# Mutating a nanobody against PmiA

The starting design was a 115-residue nanobody directed at PmiA, a phagosome maturation inhibitor from Mycobacteriaceae. The target sequence may represent only one domain of the protein.

Target: MTTLEDFFLSPEAALAPGAAPPVNPFTDDDALLEAQIIEVRYDGIRSVLGIILEMRLAERISESSTALIVASEVTHYSWKQVDRKGGRTAWTIIGSVPEPNGPGVKLQLTLSPSAALSFTSNRASFYSVRINELENAAPPDYVEESLSEIRNGIARWNSEVDVVHSVCGV

Starting nanobody: EVQLVESGGGLVQAGESLRLSCAASGSTLPFIMQGWYRQPPGKQREGVAAIASDDYTIYAESVKGRFAISKANAKNTVYLQMNSLRPEDTAVYYCKVQDRRGIYWGQGTQVTVSS

Co-folded model of the target and the binder:
Amino acid sequence: MTTLEDFFLSPEAALAPGAAPPVNPFTDDDALLEAQIIEVRYDGIRSVLGIILEMRLAERISESSTALIVASEVTHYSWKQVDRKGGRTAWTIIGSVPEPNGPGVKLQLTLSPSAALSFTSNRASFYSVRINELENAAPPDYVEESLSEIRNGIARWNSEVDVVHSVCGV
Amino acid sequence: EVQLVESGGGLVQAGESLRLSCAASGSTLPFIMQGWYRQPPGKQREGVAAIASDDYTIYAESVKGRFAISKANAKNTVYLQMNSLRPEDTAVYYCKVQDRRGIYWGQGTQVTVSS
């Protein structure tokens, strides 16, 4: 069984056979609207950036609960945010802007309530995936649920996945 | 509309070689990625090899050192050289290409490797 982490750790993950998503996050503005950032992971040895996305509220790519972006040969990435002062919220994508005419892959994400995530890399892949226990469940309520309940209701690196969509960047 | 035609499949004995070709027609956009996939009998489709526009290549672990992917941009054709074939390489082999508008699949070509 394939896990979400397998896509992050293995170069062969770019071979995953998935359908084209309805919009390509690496060429189409706002392909990721209303998706939420769950986790950002950077492997400094391999220069690989992984971004786990909550997709159950996503506006334009909505056939699965979860997605993963894997950027390889990363030359820049940046996360910046305001101080949440102990509050909990998922960071919701309110803008996703690829740079389609440059060499490599650039993606800029604007996040509500106030954060930004961007990267520049030579390659990137996007995978939307099904996780059986999440597909028919609502995403957690970050205000009402305990941290343990929230963590159990979202994707994890060891979650077993089936690929729905797969697409590469320029 | 991009259309893909695979050729070069067939029946061979273990240890022999085959070269698959996938010619694309109807393309007006550069390809981002071109690749070969296979579906063994009774199994799910799996990736074999891919080549990016800058000639970066990716191989499944099971074929590294035996298979080589290449492309001829002037002919809009991607190739898979399959050496040292084994019975477990028996599958229908599919070509896949991606441009900025979509992903396209070929119809498949059968490769059968007998003991």

All structures and binding effects described here were computed, and none was measured. Residues are numbered sequentially along each chain, without an antibody numbering scheme.

The nanobody sat across two parts of the target. Near the target's N terminus, framework Y37 hydrogen-bonded to the backbone of helical L15 and lay against L15 and P17, while CDR2 I58 also met L15 and CDR3 I103 met A20. Target E12 formed a salt bridge with binder K64 but was also near the like-charged E61.

The other part comprised target R123 and the C-terminal stretch. There, CDR2 D54 paired with R123, Y56 rested against the same arginine, CDR1 I32 touched V170, and CDR3 Q98 hydrogen-bonded to the backbone of C168.

Each mutant was built on and compared with the incumbent, the best design up to that point.

## Mutant 1: I to L at position 32, Y to V at position 59

Binder I32 lay against target V170, while Y59 only grazed E12 and L15. Predicted binding was reduced. L32 made just glancing contact with C168 and V170, V59 stayed peripheral, and binder M33 reached C168. Moving the branch point of residue 32 may have loosened its fit, though the mutations were not separated.

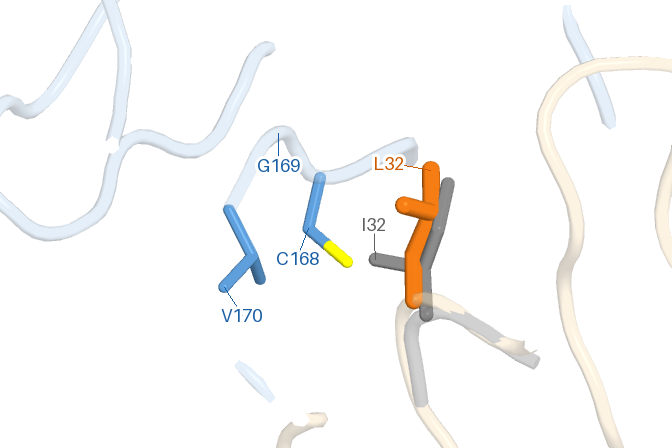
Position 32, I to L, near target C168, G169 and V170, with the old side chain gray, the new one orange and target residues blue. Only one of the repeated predictions is pictured each time, with dashes for its possible hydrogen bonds; only those that persist from model to model count as bonds in the text.

## Mutant 2: I to F at position 103

In CDR3, I103 rested on A20 in a target loop. The mutant was predicted to bind more weakly. F103 covered both A19 and A20, and binder M33 again met C168, so the contacts do not explain the decline. A rigid ring may be awkward beside this loop.

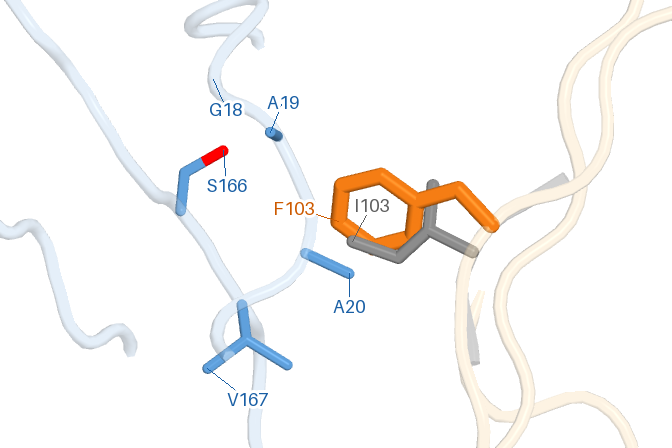
Position 103, I to F, beside target G18 to A20, S166 and V167.

## Mutant 3: A to L at position 52, Q to L at position 98

Binder A52 scarcely reached target R123, and Q98 lay against C168 and bonded to its backbone. Predicted affinity fell sharply. The mutant could not be placed reliably on the target. Leucine cannot make the glutamine's side-chain hydrogen bond, a plausible cause, but this pair alone could not assign blame.

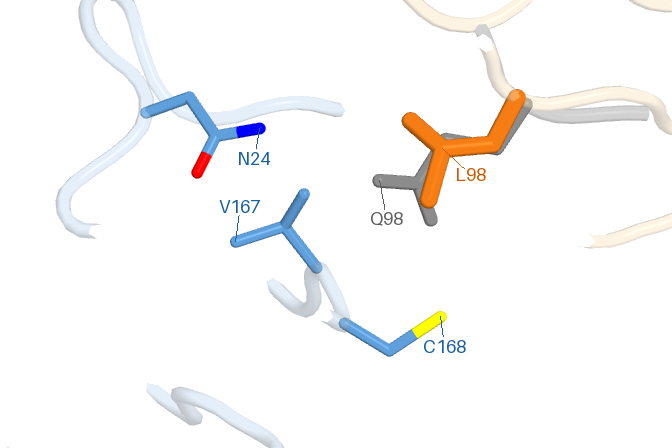
Position 98, Q to L, with target N24, V167 and C168.

## Mutant 4: A to M at position 50, Y to E at position 56

Both positions lie in CDR2, where A50 brushed target L15 and Y56 leaned on R123. The combination was predicted to be very harmful, and its binding mode was uncertain. Glutamate could in principle pair with arginine, but it gives up the ring's flat surface, and methionine may have crowded L15.

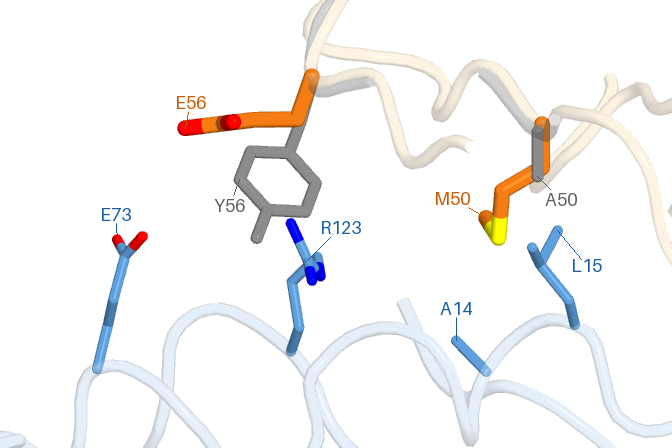
Position 56, Y to E, and position 50, A to M, with target A14, L15, E73 and R123.

## Mutant 5: I to M at position 58

Binder I58 made a hydrophobic contact with L15 on the target helix. With methionine there, predicted binding was greatly reduced. No dependable complex emerged. Since methionine is also nonpolar, the result suggests that isoleucine's compact, branched shape mattered.

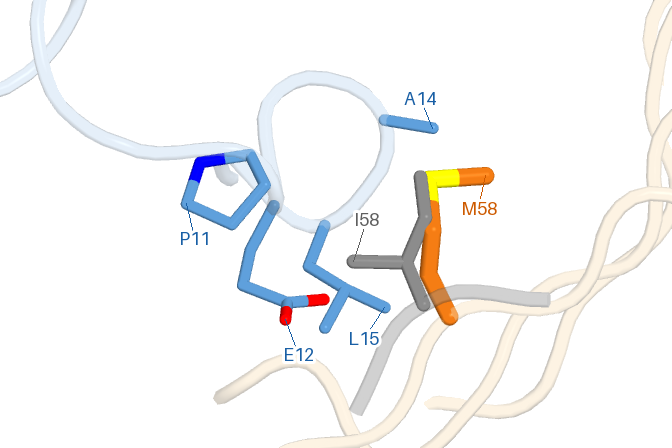
Position 58, I to M, beside target P11, E12, A14 and L15.

## Mutant 6: I to K at position 58

The same isoleucine, resting against target L15, became lysine. This mutant was predicted to bind far more weakly, and its placement was unresolved. Although target E12 was nearby, a flexible, charged chain was probably a poor substitute for a firm contact with leucine.

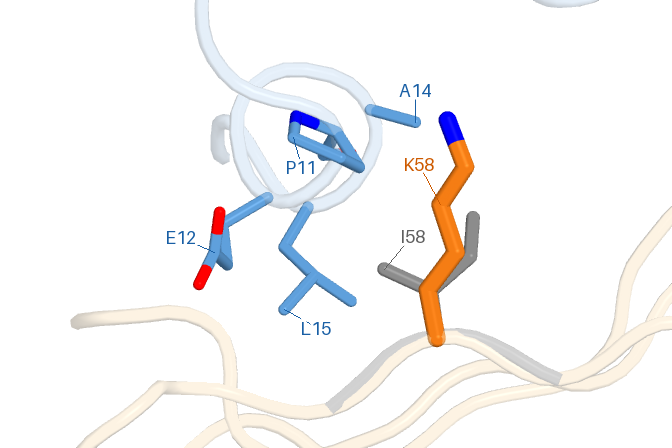
Position 58, I to K, laid onto the incumbent's pose near target P11, E12, A14 and L15.

## Mutant 7: A to L at position 52

The small CDR2 alanine had only a marginal contact with target R123. Predicted affinity rose, and this mutant became the incumbent. L52 reached both R123 and V170, while binder I32 gained contact with C168. The larger side chain appeared to fill space that alanine had left empty. This result also pointed to the position 98 mutation as the problem in mutant 3.

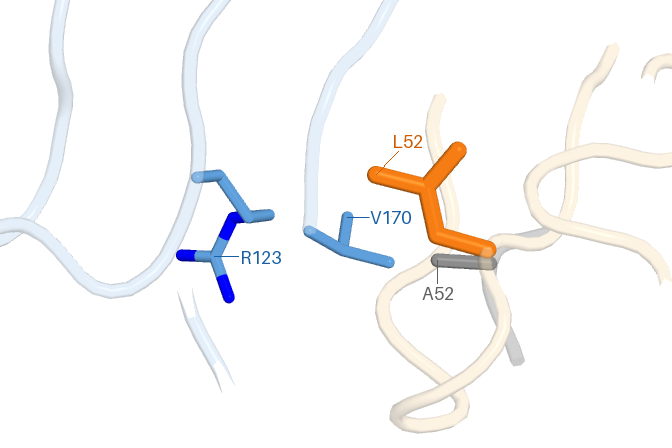
Position 52, A to L, with target R123 and V170.

## Mutant 8: Y to W at position 56, Q to L at position 98

In the new incumbent, Y56 lay along target R123, and Q98 touched V167 and C168 while keeping its backbone hydrogen bond. Predicted binding was severely reduced, with no trustworthy arrangement of the chains. Both mutants carrying L98 had now behaved this way, consistent with a need for that bond. The effect of tryptophan remained unknown.

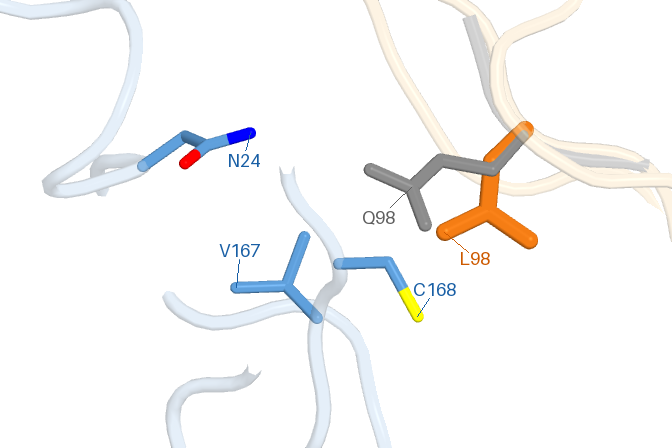
Position 98, Q to L, laid onto the incumbent's pose near target N24, V167 and C168.

## Mutant 9: L to F at position 52, R to N at position 100

Binder L52 contacted target R123 and V170, and CDR3 R100 skimmed T27. The pair was predicted to be helpful and was carried forward. F52 lay against C168 and V170, and N100 settled against T27. Binder I58 added A14, while I32 lost C168. The ring may have suited the nonpolar C-terminal surface, and the shorter asparagine may have fitted T27 better, but neither was tested alone.

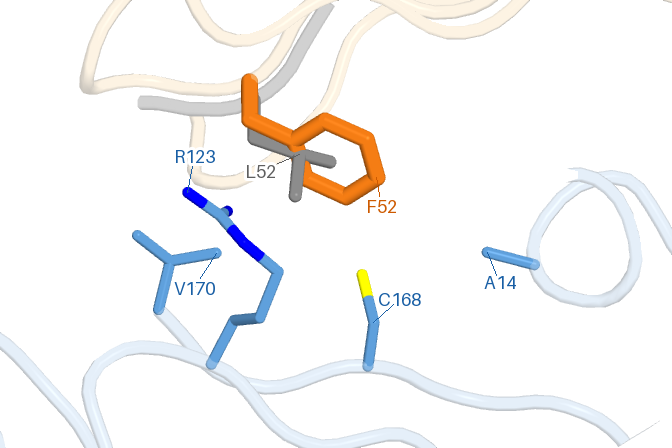
Position 52, L to F, among target A14, R123, C168 and V170.

## Mutant 10: I to L at position 32, Y to F at position 56

Binder I32 now touched target G169 and V170, and Y56 still met R123. Predicted affinity fell steeply. As in mutant 1, L32 hardly reached C168 and V170. F56 retained the arginine contact, and F52 gained one. The recurring looseness made leucine a suspect, although removing the tyrosine hydroxyl may also have been costly.

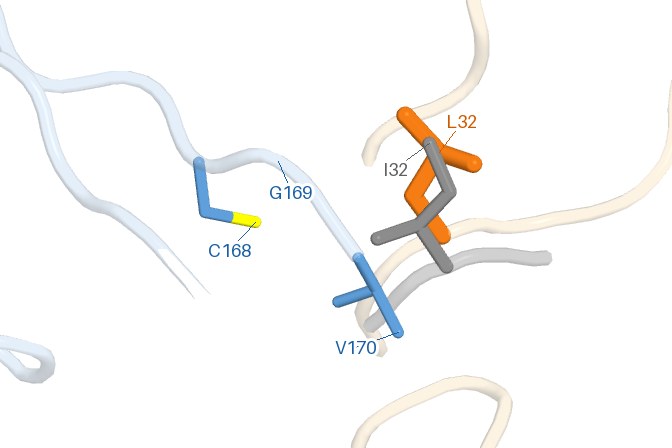
Position 32, I to L, beside target C168, G169 and V170.

## Mutant 11: M to F at position 33, I to Q at position 103

CDR1 M33 rested against target C168, and I103 against A20. This mutant was predicted to bind more tightly and replaced the incumbent. F33 kept the C168 contact, while Q103 kept A20 and added a hydrogen bond to the backbone of S166. Binder F52 gained R123 and D54 gained V170, which I32 lost. An amide suits an exposed strand backbone, and a ring may cover cysteine more firmly, so either mutation could have contributed.

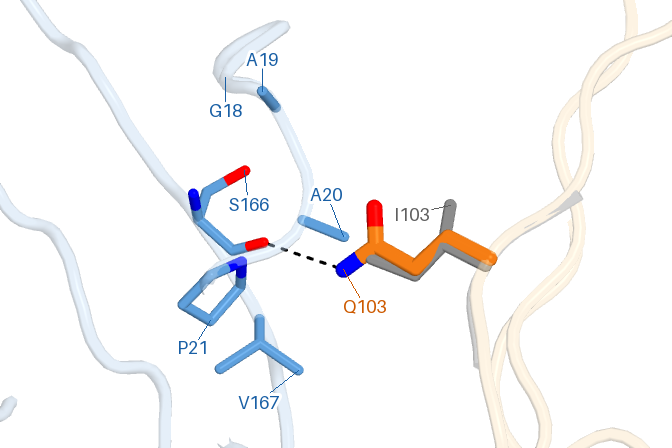
Position 103, I to Q, with target G18 to P21, S166 and V167.

## Mutant 12: I to P at position 32

By this stage, binder I32 sat against target C168. Proline was predicted to be strongly harmful. P32 touched V170 instead, binder D54 shifted its packing from V170 to R123, and N100 lost T27. Proline restricts the backbone and lacks an amide hydrogen, so it may have reshaped CDR1 and disturbed the neighboring loops.

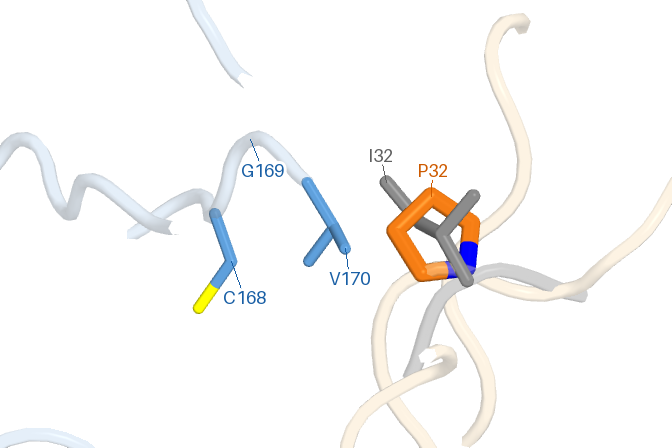
Position 32, I to P, near target C168, G169 and V170.

## Mutant 13: F to Y at position 33, I to S at position 58

Binder F33 covered target C168, and I58 spanned A14 and L15. Predicted binding was reduced by a wide margin. Y33 still met C168, whereas S58 exchanged the hydrophobic contacts for a hydrogen bond to the backbone of P11. That trade was the likelier cause, given the earlier results at position 58, though the added hydroxyl at 33 could not be cleared.

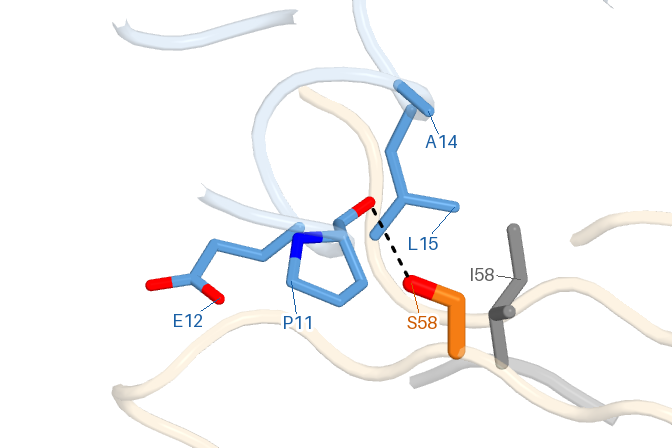
Position 58, I to S, with target P11, E12, A14 and L15.

## Mutant 14: Q to E at position 34, Y to E at position 59

Binder Q34 had no consistent target contact, and Y59 was at the fringe of E12 and L15. Predicted binding was essentially unchanged, so the incumbent stayed. E34 found no steady partner and E59 remained marginal. Both were probably too little engaged for the added charges to matter.

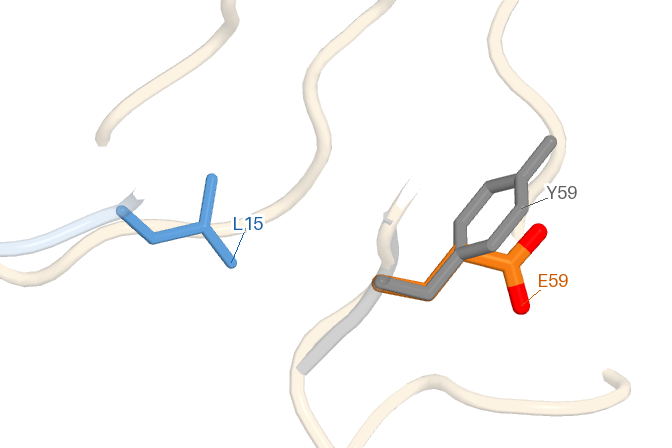
Position 59, Y to E, near target L15.

## Mutant 15: F to L at position 31, F to Y at position 52

CDR1 F31 made no lasting contact, while F52 touched target R123, C168 and V170. The pair was predicted to be about harmless, but it did not displace the incumbent. L31 stayed out of the interface and Y52 kept the same partners, suggesting room for a hydroxyl. Binder Y37 lost its hydrogen bond to L15 with no evident net cost.

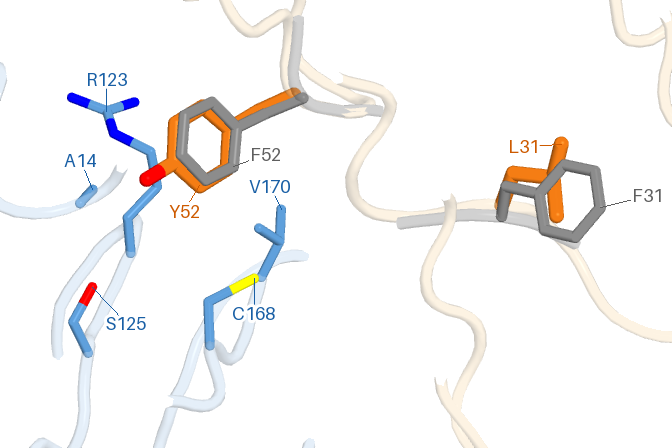
Position 52, F to Y, and position 31, F to L, with target A14, R123, S125, C168 and V170.

## Mutant 16: F to H at position 33, F to L at position 52

Both binder rings met target C168, and F52 also reached R123 and V170. Predicted affinity fell a long way. H33 retained C168, but L52 held only R123. Binder Y37 lost its bond to L15, and I58 lost A14. Leucine had improved on alanine earlier, yet here it covered less than phenylalanine. Together with the more polar histidine, it probably thinned the hydrophobic cover around C168.

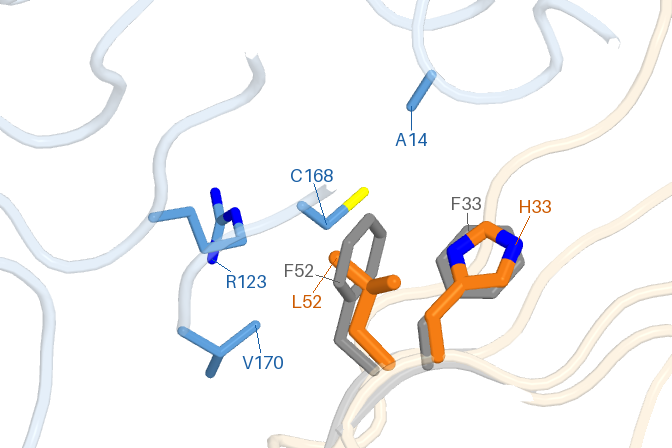
Position 52, F to L, and position 33, F to H, with target A14, R123, C168 and V170.

## Mutant 17: N to L at position 100, Q to F at position 103

Binder N100 touched target T27, and Q103 met A20 and bonded to the S166 backbone. The mutant was predicted to bind much more weakly. L100 kept T27, and F103 spread over A19, A20, S166 and V167 without the hydrogen bond. Target V170 lost binder F52 and D54 but regained I32. As in mutant 2, broader contact from F103 brought no predicted benefit, though leucine may have shared the blame.

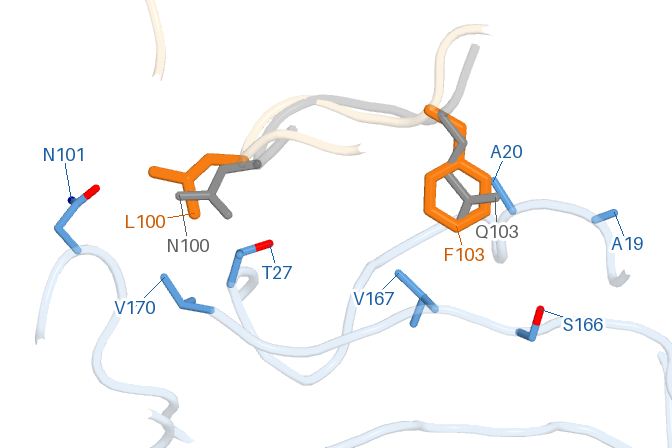
Position 103, Q to F, and position 100, N to L, with target A19, A20, T27, N101, S166, V167 and V170.

## The resulting design

Mutant 11 was the best overall, with predicted binding greatly improved over the start and a confidently modelled interface. It carried M to F at position 33, A to F at position 52 by way of leucine, R to N at position 100, and I to Q at position 103. The starting salt bridge between binder K64 and target E12 was no longer seen.

Final nanobody: EVQLVESGGGLVQAGESLRLSCAASGSTLPFIFQGWYRQPPGKQREGVAAIFSDDYTIYAESVKGRFAISKANAKNTVYLQMNSLRPEDTAVYYCKVQDNRGQYWGQGTQVTVSS

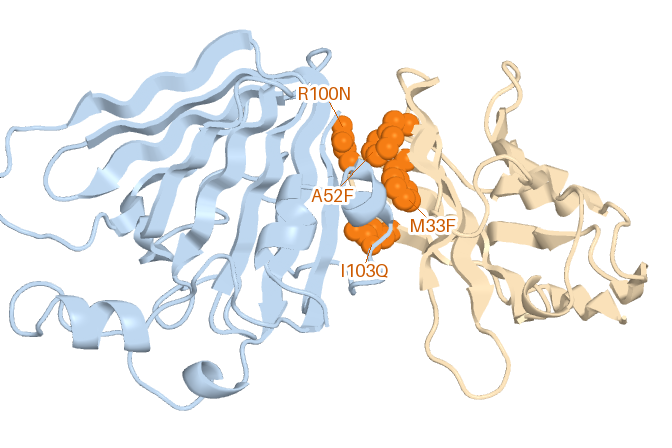
The whole final complex, with the target pale blue, the binder pale orange and side chains that differ from the start as orange spheres.

## What PmiA wants from a binder

The predictions favored hydrophobic cover around target C168 and V170, supplied by binder I32, F33 and an aromatic residue at 52, either phenylalanine or tyrosine. Beside this patch, they favored glutamines at 98 and 103 that could hydrogen-bond to the strand backbone at C168 and S166. Support for F33, Q103 and the N100 contact with T27 came only from paired mutations.

On the target helix, the predictions favored compact, branched I58 against A14 and L15. Binder Y37 on L15 and P17, and D54 and Y56 on R123, completed the interface. Y37 and D54 were never mutated, and every mutant replacing Y56 fared poorly, always alongside another change.

The clearest things to avoid were methionine or lysine at 58, proline at 32 and phenylalanine at 103, with leucine at 98 strongly implicated and leucine at 32 suspect. Positions 31, 34 and 59 appeared more forgiving. Overall, the predictions favored filling the space near target R123 and the C terminus while keeping polar partners for the exposed backbone.